Substitutions in a minibinder against a Corynebacterium HIT family hydrolase

The starting design is an 83-residue helical minibinder that lays its second and fourth helices against a Corynebacterium protein from the group of diadenosine tetraphosphate (Ap4A) hydrolases and other HIT family hydrolases. All structures and binding outcomes here come from computation, not measurement.

Target: MHMASVFTKIINGELPGRFVYRSENVVAFLSIEPLTYGHTLVVPVAEVDRWTDLPQNIWSEVNEASQLIGNAIRTAFDAPRCGYIIAGFDVPHTHIHLFPTDKMADYDFRNAMAADATDPAKMDEAAEKIREALDGLV

Starting design: MRRVEEIIAAYDREFDRLYERKERVAERLRERGRERLEGDLRVLFRQARAAVGTPEMRGDPAAYAKVLRTLEEFLREAEELLQ

Co-folded model of the target and the binder:
């Protein structure tokens, strides 16, 4: 018996998410435990645990979206960099972490904000700013 | 506004009940070496707890009910695997 991952449930609308991007094969929504405000997960619709097992075309689409979203994040937060991490130890569904950053300490997941420590208004604002920046890139 | 507060309070009570059940299931999953499924279960509940703060949820009782059904279904499926 295969149980759909948490990210598949978000993609299918069984759980809510603050989406910033959606295509046929790729979605992106905010992490609820952000490294920095604007921390976005880029996720293939295909539920594949390891990114190294993704079909090549899906992997290409994920990274094309990641580049576009990364540029939007830099613009939205006036950040010198957008971080890029693939970890994959918690949810068995490929996801790329993108986040605005100006220092190495932001890459340390031990420093991530707990969900109950985030400000919902700042989370809403972050999603809106990224969406607006994406609209400006198209 | 008052109606939304009552919906959220009812959600919180049901969430807490399911959370207690989740802790028991998580322990059993660890005992069986099912670390990946335990991890997904933990993230599922974190996502559900965070849901109250999203615009999608505010003011929509059907959205709260859907989240609770999603949690309960996952728990039931995990419990079936553990039998």
């Amino acid at each position: 018996m295969h149980m759909a991952s948490v990210f598949t449930k978000i993609i299918n609308g069984e759980l809510p998410g603050r989406f910033v991007y959606r295509s046929e094969n790729v979605v992106a929504f905010l992490s609820i435990e952000p490294l920095t405000y604007g921390h976005t997960l880029v996720v293939p619709v295909a539920e594949v645990d390891r990114w190294t097992d993704l079909p090549q075309n899906i992997w290409s689409e994920v990274n094309e979206a990641s580049q576009l979203i990364g540029n939007a994040i830099r613009t939205a937060f006036d950040a010198p960099r957008c971080g890029y991490i693939i970890a994959g130890f918690d949810v068995p569904h490929t996801h790329i972490h993108l986040f605005p950053t100006d220092k190495m300490a932001d890459y340390d997941f031990r420093n991530a904000m707990a969900a109950d420590a985030t400000d919902p208004a700042k989370m809403d604002e972050a999603a809106e700013k990224i969406r607006e920046a994406l609209d400006g890139l198209v | 506004m008052r109606r939304v507060e009552e919906i959220i309070a009812a959600y919180d009570r049901e969430f807490d009940r399911l959370y207690e059940r989740k802790e028991r299931v998580a322990e059993r999953l660890r005992e069986r070496g099912r670390e990946r499924l335990e991890g997904d279960l933990r993230v599922l509940f974190r996502q559900a707890r965070a849901a109250v703060g999203t615009p999608e949820m505010r003011g929509d009782p059907a959205a709260y009910a859907k989240v609770l059904r999603t949690l309960e279904e996952f728990l039931r499926e995990a419990e079936e695997l553990l039998q």

Binder helix 2 runs across the hydrophobic target residues V6, I10 and I32, and its arginines pair with target D49 and E33. Helix 3 reaches target P16 and D124, while helix 4 covers target M3, K9, E14 and L15. Each mutant is made from and compared with the baseline, the best design so far. Substituted positions always belong to the binder.

1. The substitutions are G to R at position 53, K to E at 66 and V to P at 67. G53 grazes target R18 and P120, K66 rests on target E14, and V67 on target L15. Introduce these and what you get is a large decline in predicted binding. P67 meets target P16 instead of L15, while the other two change their contacts little. Proline may distort helix 4, and E66 puts an acid beside an acid.

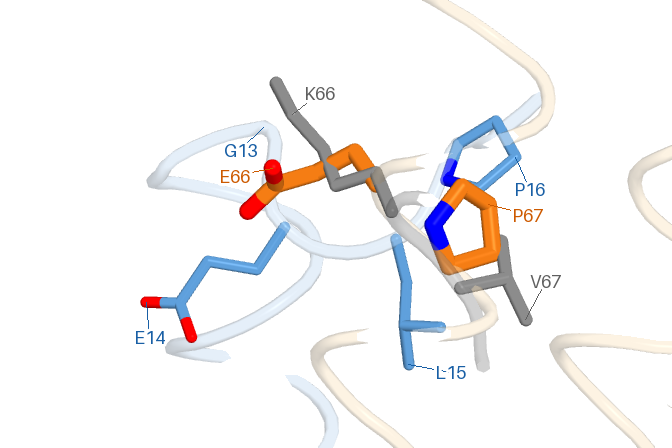
V to P at 67 and K to E at 66 near target E14, L15 and P16, with old side chains gray, new ones orange and target residues blue. Throughout, dashed lines are the polar contacts of just the one model drawn; some don't hold up in repeat predictions, and the text doesn't count them.

2. This mutant has L to N at position 37, D to E at 40, T to E at 70 and L to V at 81. L37 and, lightly, L81 touch target M3; D40 hydrogen-bonds to the target V6 backbone; T70 lies against target K9 and L15 and bonds to the E14 backbone. Binding-wise, the mutant is predicted to be badly impaired. E40 keeps its hydrogen bond, but N37 hardly reaches M3. E70 gains a salt bridge to K9 at the price of the L15 contact and backbone bond. Lost packing and repulsion from E14 plausibly contribute.

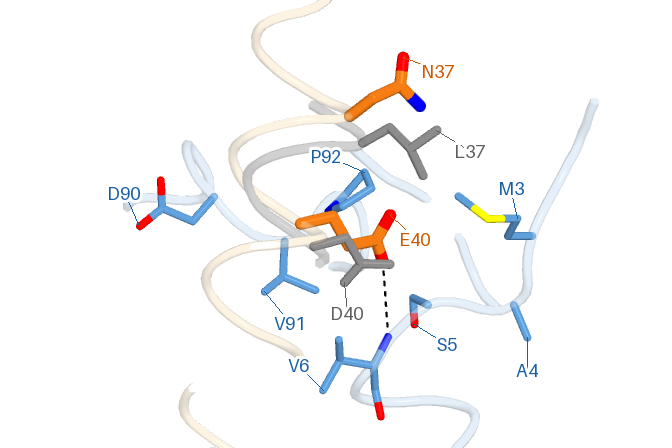
D to E at 40 and L to N at 37, with target M3, S5, V6 and P92.

3. Next come G to E at position 53, E to L at 77 and E to T at 80. G53 brushes target R18 and P120, E77 lies on target M3, and E80 just reaches target M1. The modelled binder underperforms the baseline. L77 still covers M3, but T80 leaves the target, and binder P55 and K66 lose their packing against target D124 and E14. No single cause stands out.

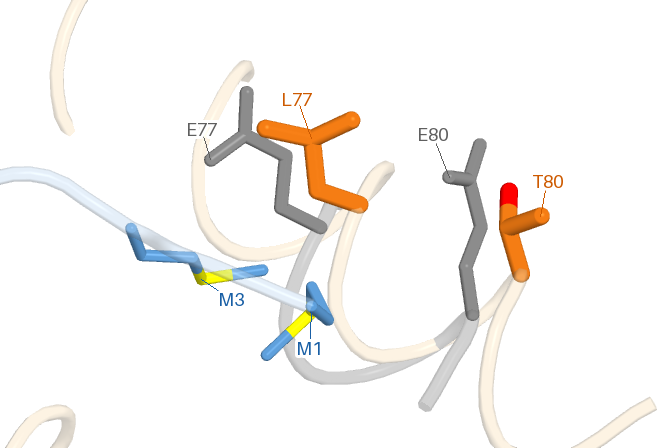
E to L at 77 and E to T at 80, with target M1 and M3.

4. The substitution is D to N at position 40, where the aspartate sits against target S5 and P92 and bonds to the target V6 backbone. Introduce it and what you get is a large improvement in predicted binding, making this the baseline. N40 keeps those contacts and adds a hydrogen bond to the target A4 backbone, and binder R36 gains one to the target F89 backbone. An amide can donate as well as accept hydrogen bonds, and probably costs less to bury here than a charge.

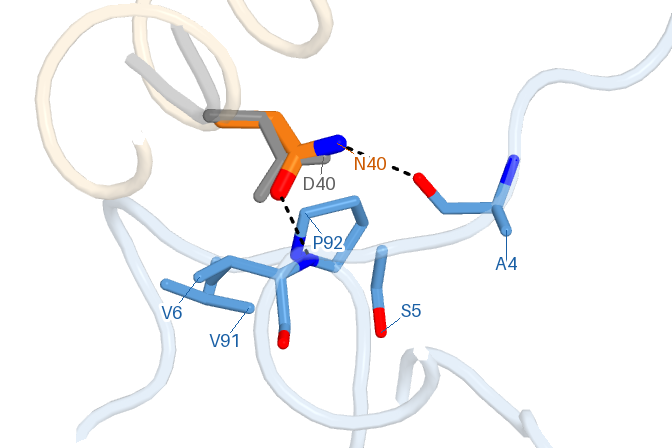
D to N at 40, with target A4, S5, V6 and P92.

5. The substitutions are E to R at position 77, A to S at 78 and E to W at 80, all residues that rest on target M1 or M3. Binding-wise, the mutant is essentially unchanged in the prediction and is not kept. R77 and W80 hold the same partners, while S78 loosens from M3. This edge of the interface seems to tolerate very different side chains.

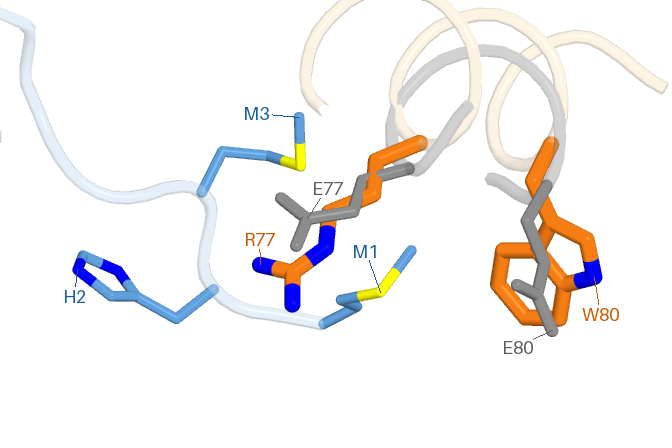
E to R at 77 and E to W at 80, with target M1, H2 and M3.

6. This mutant has A to N at position 50, T to M at 54 and E to V at 56. A50 touches target I32, T54 grazes target P16 and R18, and E56 lies on P16. The binder is predicted to outperform the baseline and replaces it. N50 reaches target A115 as well as I32, M54 only brushes R18, and V56 has no lasting contact. The added reach may help, but the contacts do not clearly explain the gain.

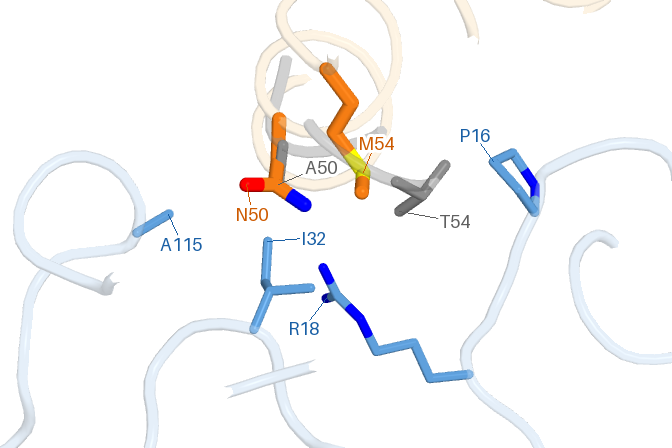
A to N at 50 and T to M at 54, with target P16, R18, I32 and A115.

7. Next come L to A at position 37, L to F at 44 and Q to N at 47. L37 covers target M3, L44 target V6 and L15, and Q47 target V6, I10 and I32. Introduce these and predicted binding declines. F44 adds target K9, but A37 pulls back from M3, N47 misses I10, and binder V67 and T70 come off L15. The shorter side chains probably leave hydrophobic surface uncovered, and the ring may crowd helix 4.

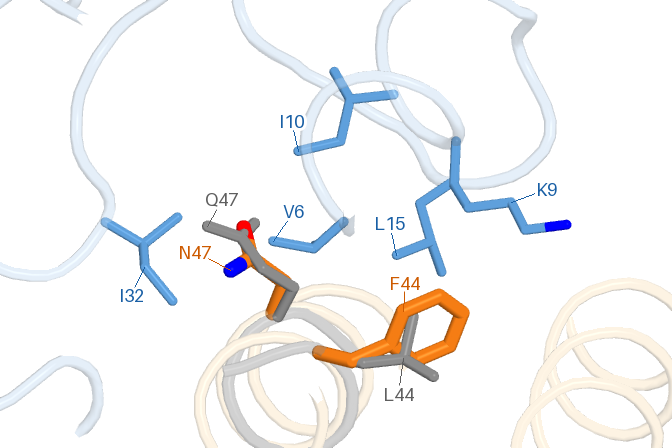
Q to N at 47 and L to F at 44, with target V6, K9, I10, L15 and I32.

8. The substitutions are L to F at position 44, R to K at 46, K to I at 66 and E to P at 77. L44 touches target V6 and L15, R46 pairs with target E33, K66 bonds to the target G13 backbone, and E77 rests on target M1 and M3. Binding-wise, the modelled mutant is severely impaired. K46 preserves the salt bridge, but positions 66 and 70 lose their hydrogen bonds to the target backbone. Proline within helix 4, a bulkier neighbour at 44, or both may unseat that helix.

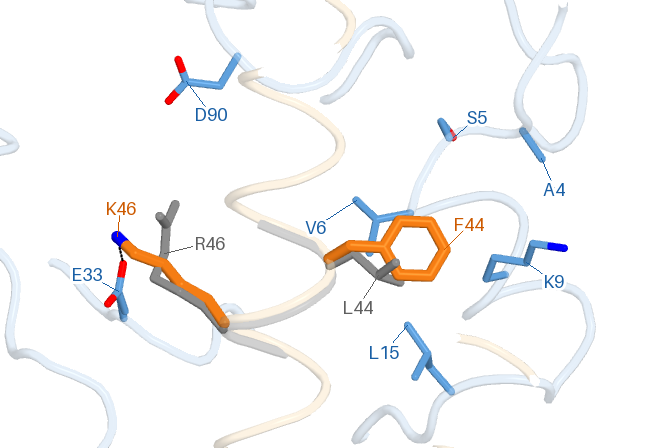
L to F at 44 and R to K at 46, with target V6, K9, L15 and E33.

9. The substitution is E to L at position 80, which only skims target M1. The binder is predicted to perform like the baseline, which stays. L80 makes no lasting contact, so this position probably contributes little.

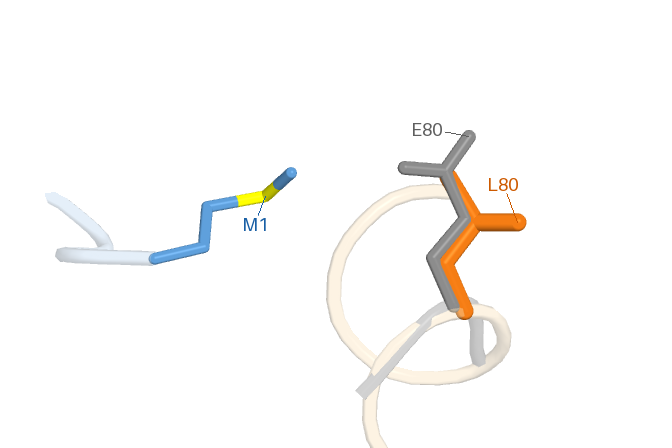
E to L at 80, with target M1.

10. This mutant has R to Y at position 36. The arginine forms a salt bridge with target D49, bonds to the backbone of target G88 and F89, and leans on target P92. Introduce tyrosine and what you get is a decline in predicted binding. Y36 only grazes this area, though binder N40 gains a backbone hydrogen bond with target D90. A neutral ring apparently cannot replace arginine's charge and hydrogen-bond donors.

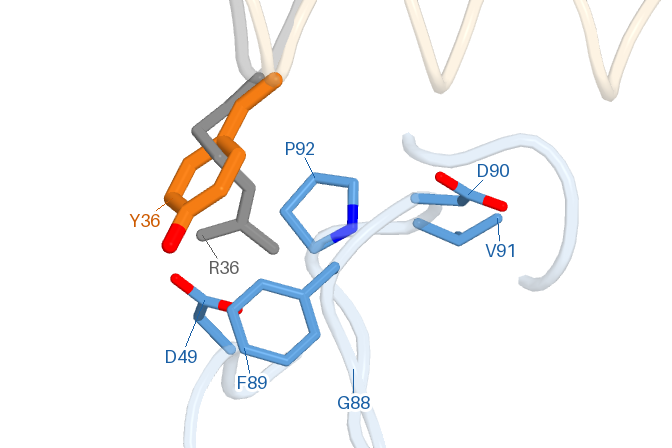
R to Y at 36, with target D49, G88, F89 and P92.

11. Next come R to N at position 36, L to Y at 44 and N to H at 50. R36 holds target D49, G88 and F89, L44 touches target V6 and L15, and N50 target I32 and A115. Binding-wise, the prediction is a heavily impaired mutant. Y44 adds contacts, including a bond to the target A4 backbone, but N36 loses the target, H50 leaves I32, and binder F74 comes off target K9. Given mutant 10, removing the arginine is likely part of the cost.

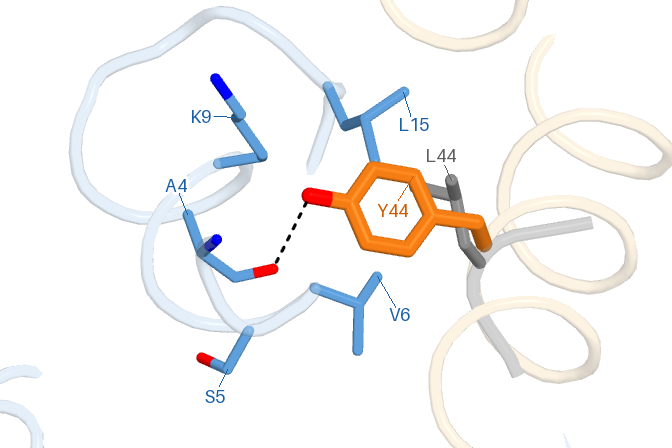
L to Y at 44, with target A4, S5, V6, K9 and L15.

12. The substitutions are L to I at position 44, K to M at 66, A to L at 78 and E to R at 80. L44 meets target V6 and L15, K66 bonds to the target G13 backbone, A78 touches target M3, and E80 skims target M1. The modelled binder falls far short of the baseline. I44 trades L15 for target K9, M66 loses the backbone bond, and binder R36 loses its bond to target F89. Positions 78 and 80 keep their partners, so 44 and 66 are the likelier causes.

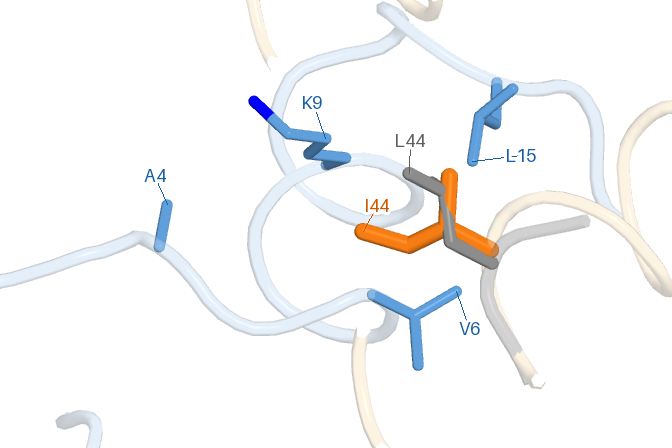
L to I at 44, with target A4, V6, K9 and L15.

13. This mutant has Q to W at position 47, N to A at 50, F to Y at 74 and A to L at 78. Q47 touches target V6, I10 and I32, N50 target I32 and A115, F74 target M3 and K9, and A78 target M3. Introduce these and predicted binding improves, giving a new baseline. W47 keeps glutamine's partners, adds target L15, F29 and L41, and bonds to the target P16 backbone. Y74 bonds to the target A4 backbone, L78 stays on M3, and the restored A50 gives up A115. Tryptophan filling a hydrophobic pocket is a plausible explanation, though its share is not isolated.

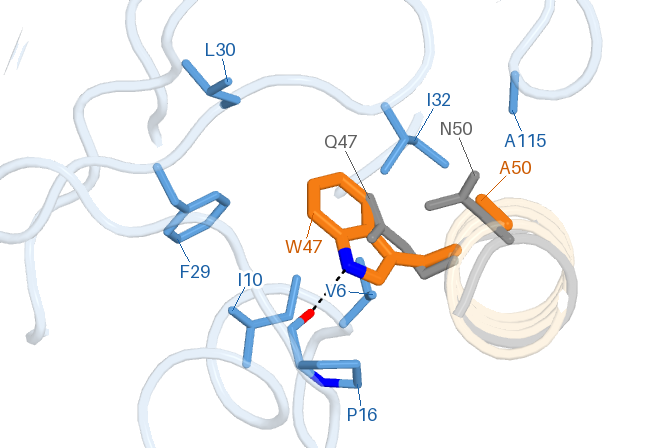
Q to W at 47 and N to A at 50, with target V6, I10, P16, F29, I32 and A115.

14. The substitution is G to S at position 39, which lightly touches target D90. Binding-wise, the mutant is predicted to be about unchanged, and glycine stays. S39 bonds to the D90 backbone, but binder R42 loses its salt bridge to the same residue, so the effects may cancel.

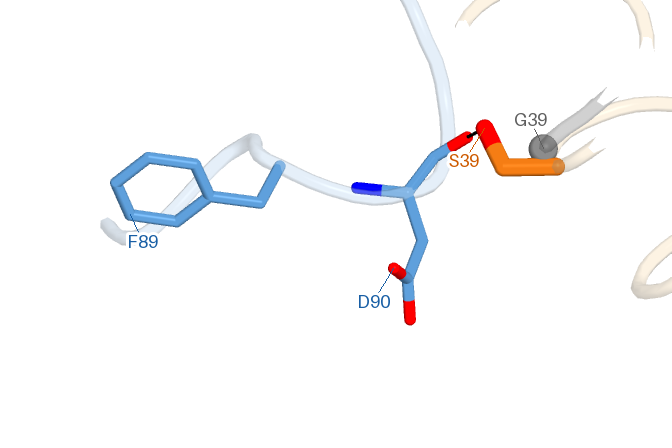
G to S at 39, with target F89 and D90.

15. This mutant has L to M at position 44, where leucine now rests on target V6. The modelled binder performs like the baseline and is not kept. M44 also covers V6, although binder W47 loses target L15. A flexible hydrophobic chain of similar size seems an adequate stand-in.

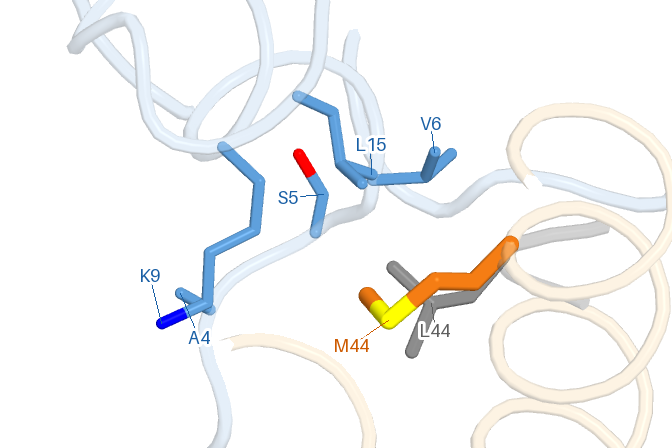
L to M at 44, with target V6, K9 and L15.

16. The substitutions are Y to D at position 19, R to E at 34 and V to K at 56, none of which steadily touches the target. Introduce them and what you get is no real shift in predicted binding, so the baseline stands. E34 reaches target M1, K56 brushes target D124, and D19 stays clear. These sites are probably too peripheral to matter much.

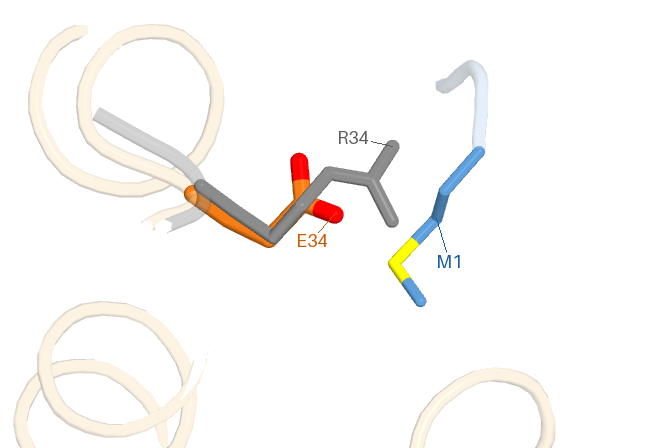
R to E at 34, with target M1.

The best design is mutant 13, which has a confidently modelled interface and is predicted to bind far better than the start. It carries D to N at position 40, Q to W at 47, T to M at 54, E to V at 56, F to Y at 74 and A to L at 78.

Final design: MRRVEEIIAAYDREFDRLYERKERVAERLRERGRERLEGNLRVLFRWARAAVGMPVMRGDPAAYAKVLRTLEEYLRELEELLQ

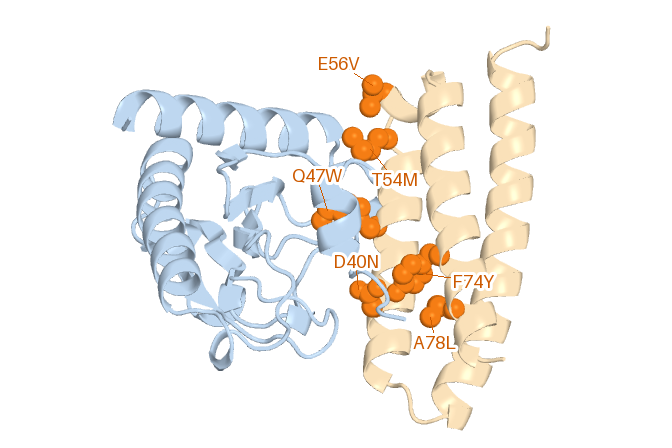
The final complex, with the target pale blue, the binder pale orange and side chains that differ from the start as orange spheres.

Against this target, the predictions favor hydrophobic packing combined with hydrogen bonds to the target's loop backbones. On binder helix 2, single substitutions support asparagine over aspartate at 40, facing target A4 and V6, and arginine at 36, facing target D49 and G88. Position 44 accepts leucine or methionine over target V6. Tryptophan at 47, in the pocket around target I10, F29 and I32, is favored as part of a set with alanine at 50, tyrosine at 74 and leucine at 78. The best design also keeps R46 paired with target E33, and K66 and T70 bonded to the backbone of target G13 and E14.

The predictions disfavor losing R36. On the weaker evidence of combined substitutions, they also disfavor proline in helix 4, aromatic or beta-branched residues at 44, smaller side chains at 37 and 47, and replacing K66 or T70, for instance with acids beside target E14. Changes at the rim, such as positions 34 and 80, offer little predicted gain.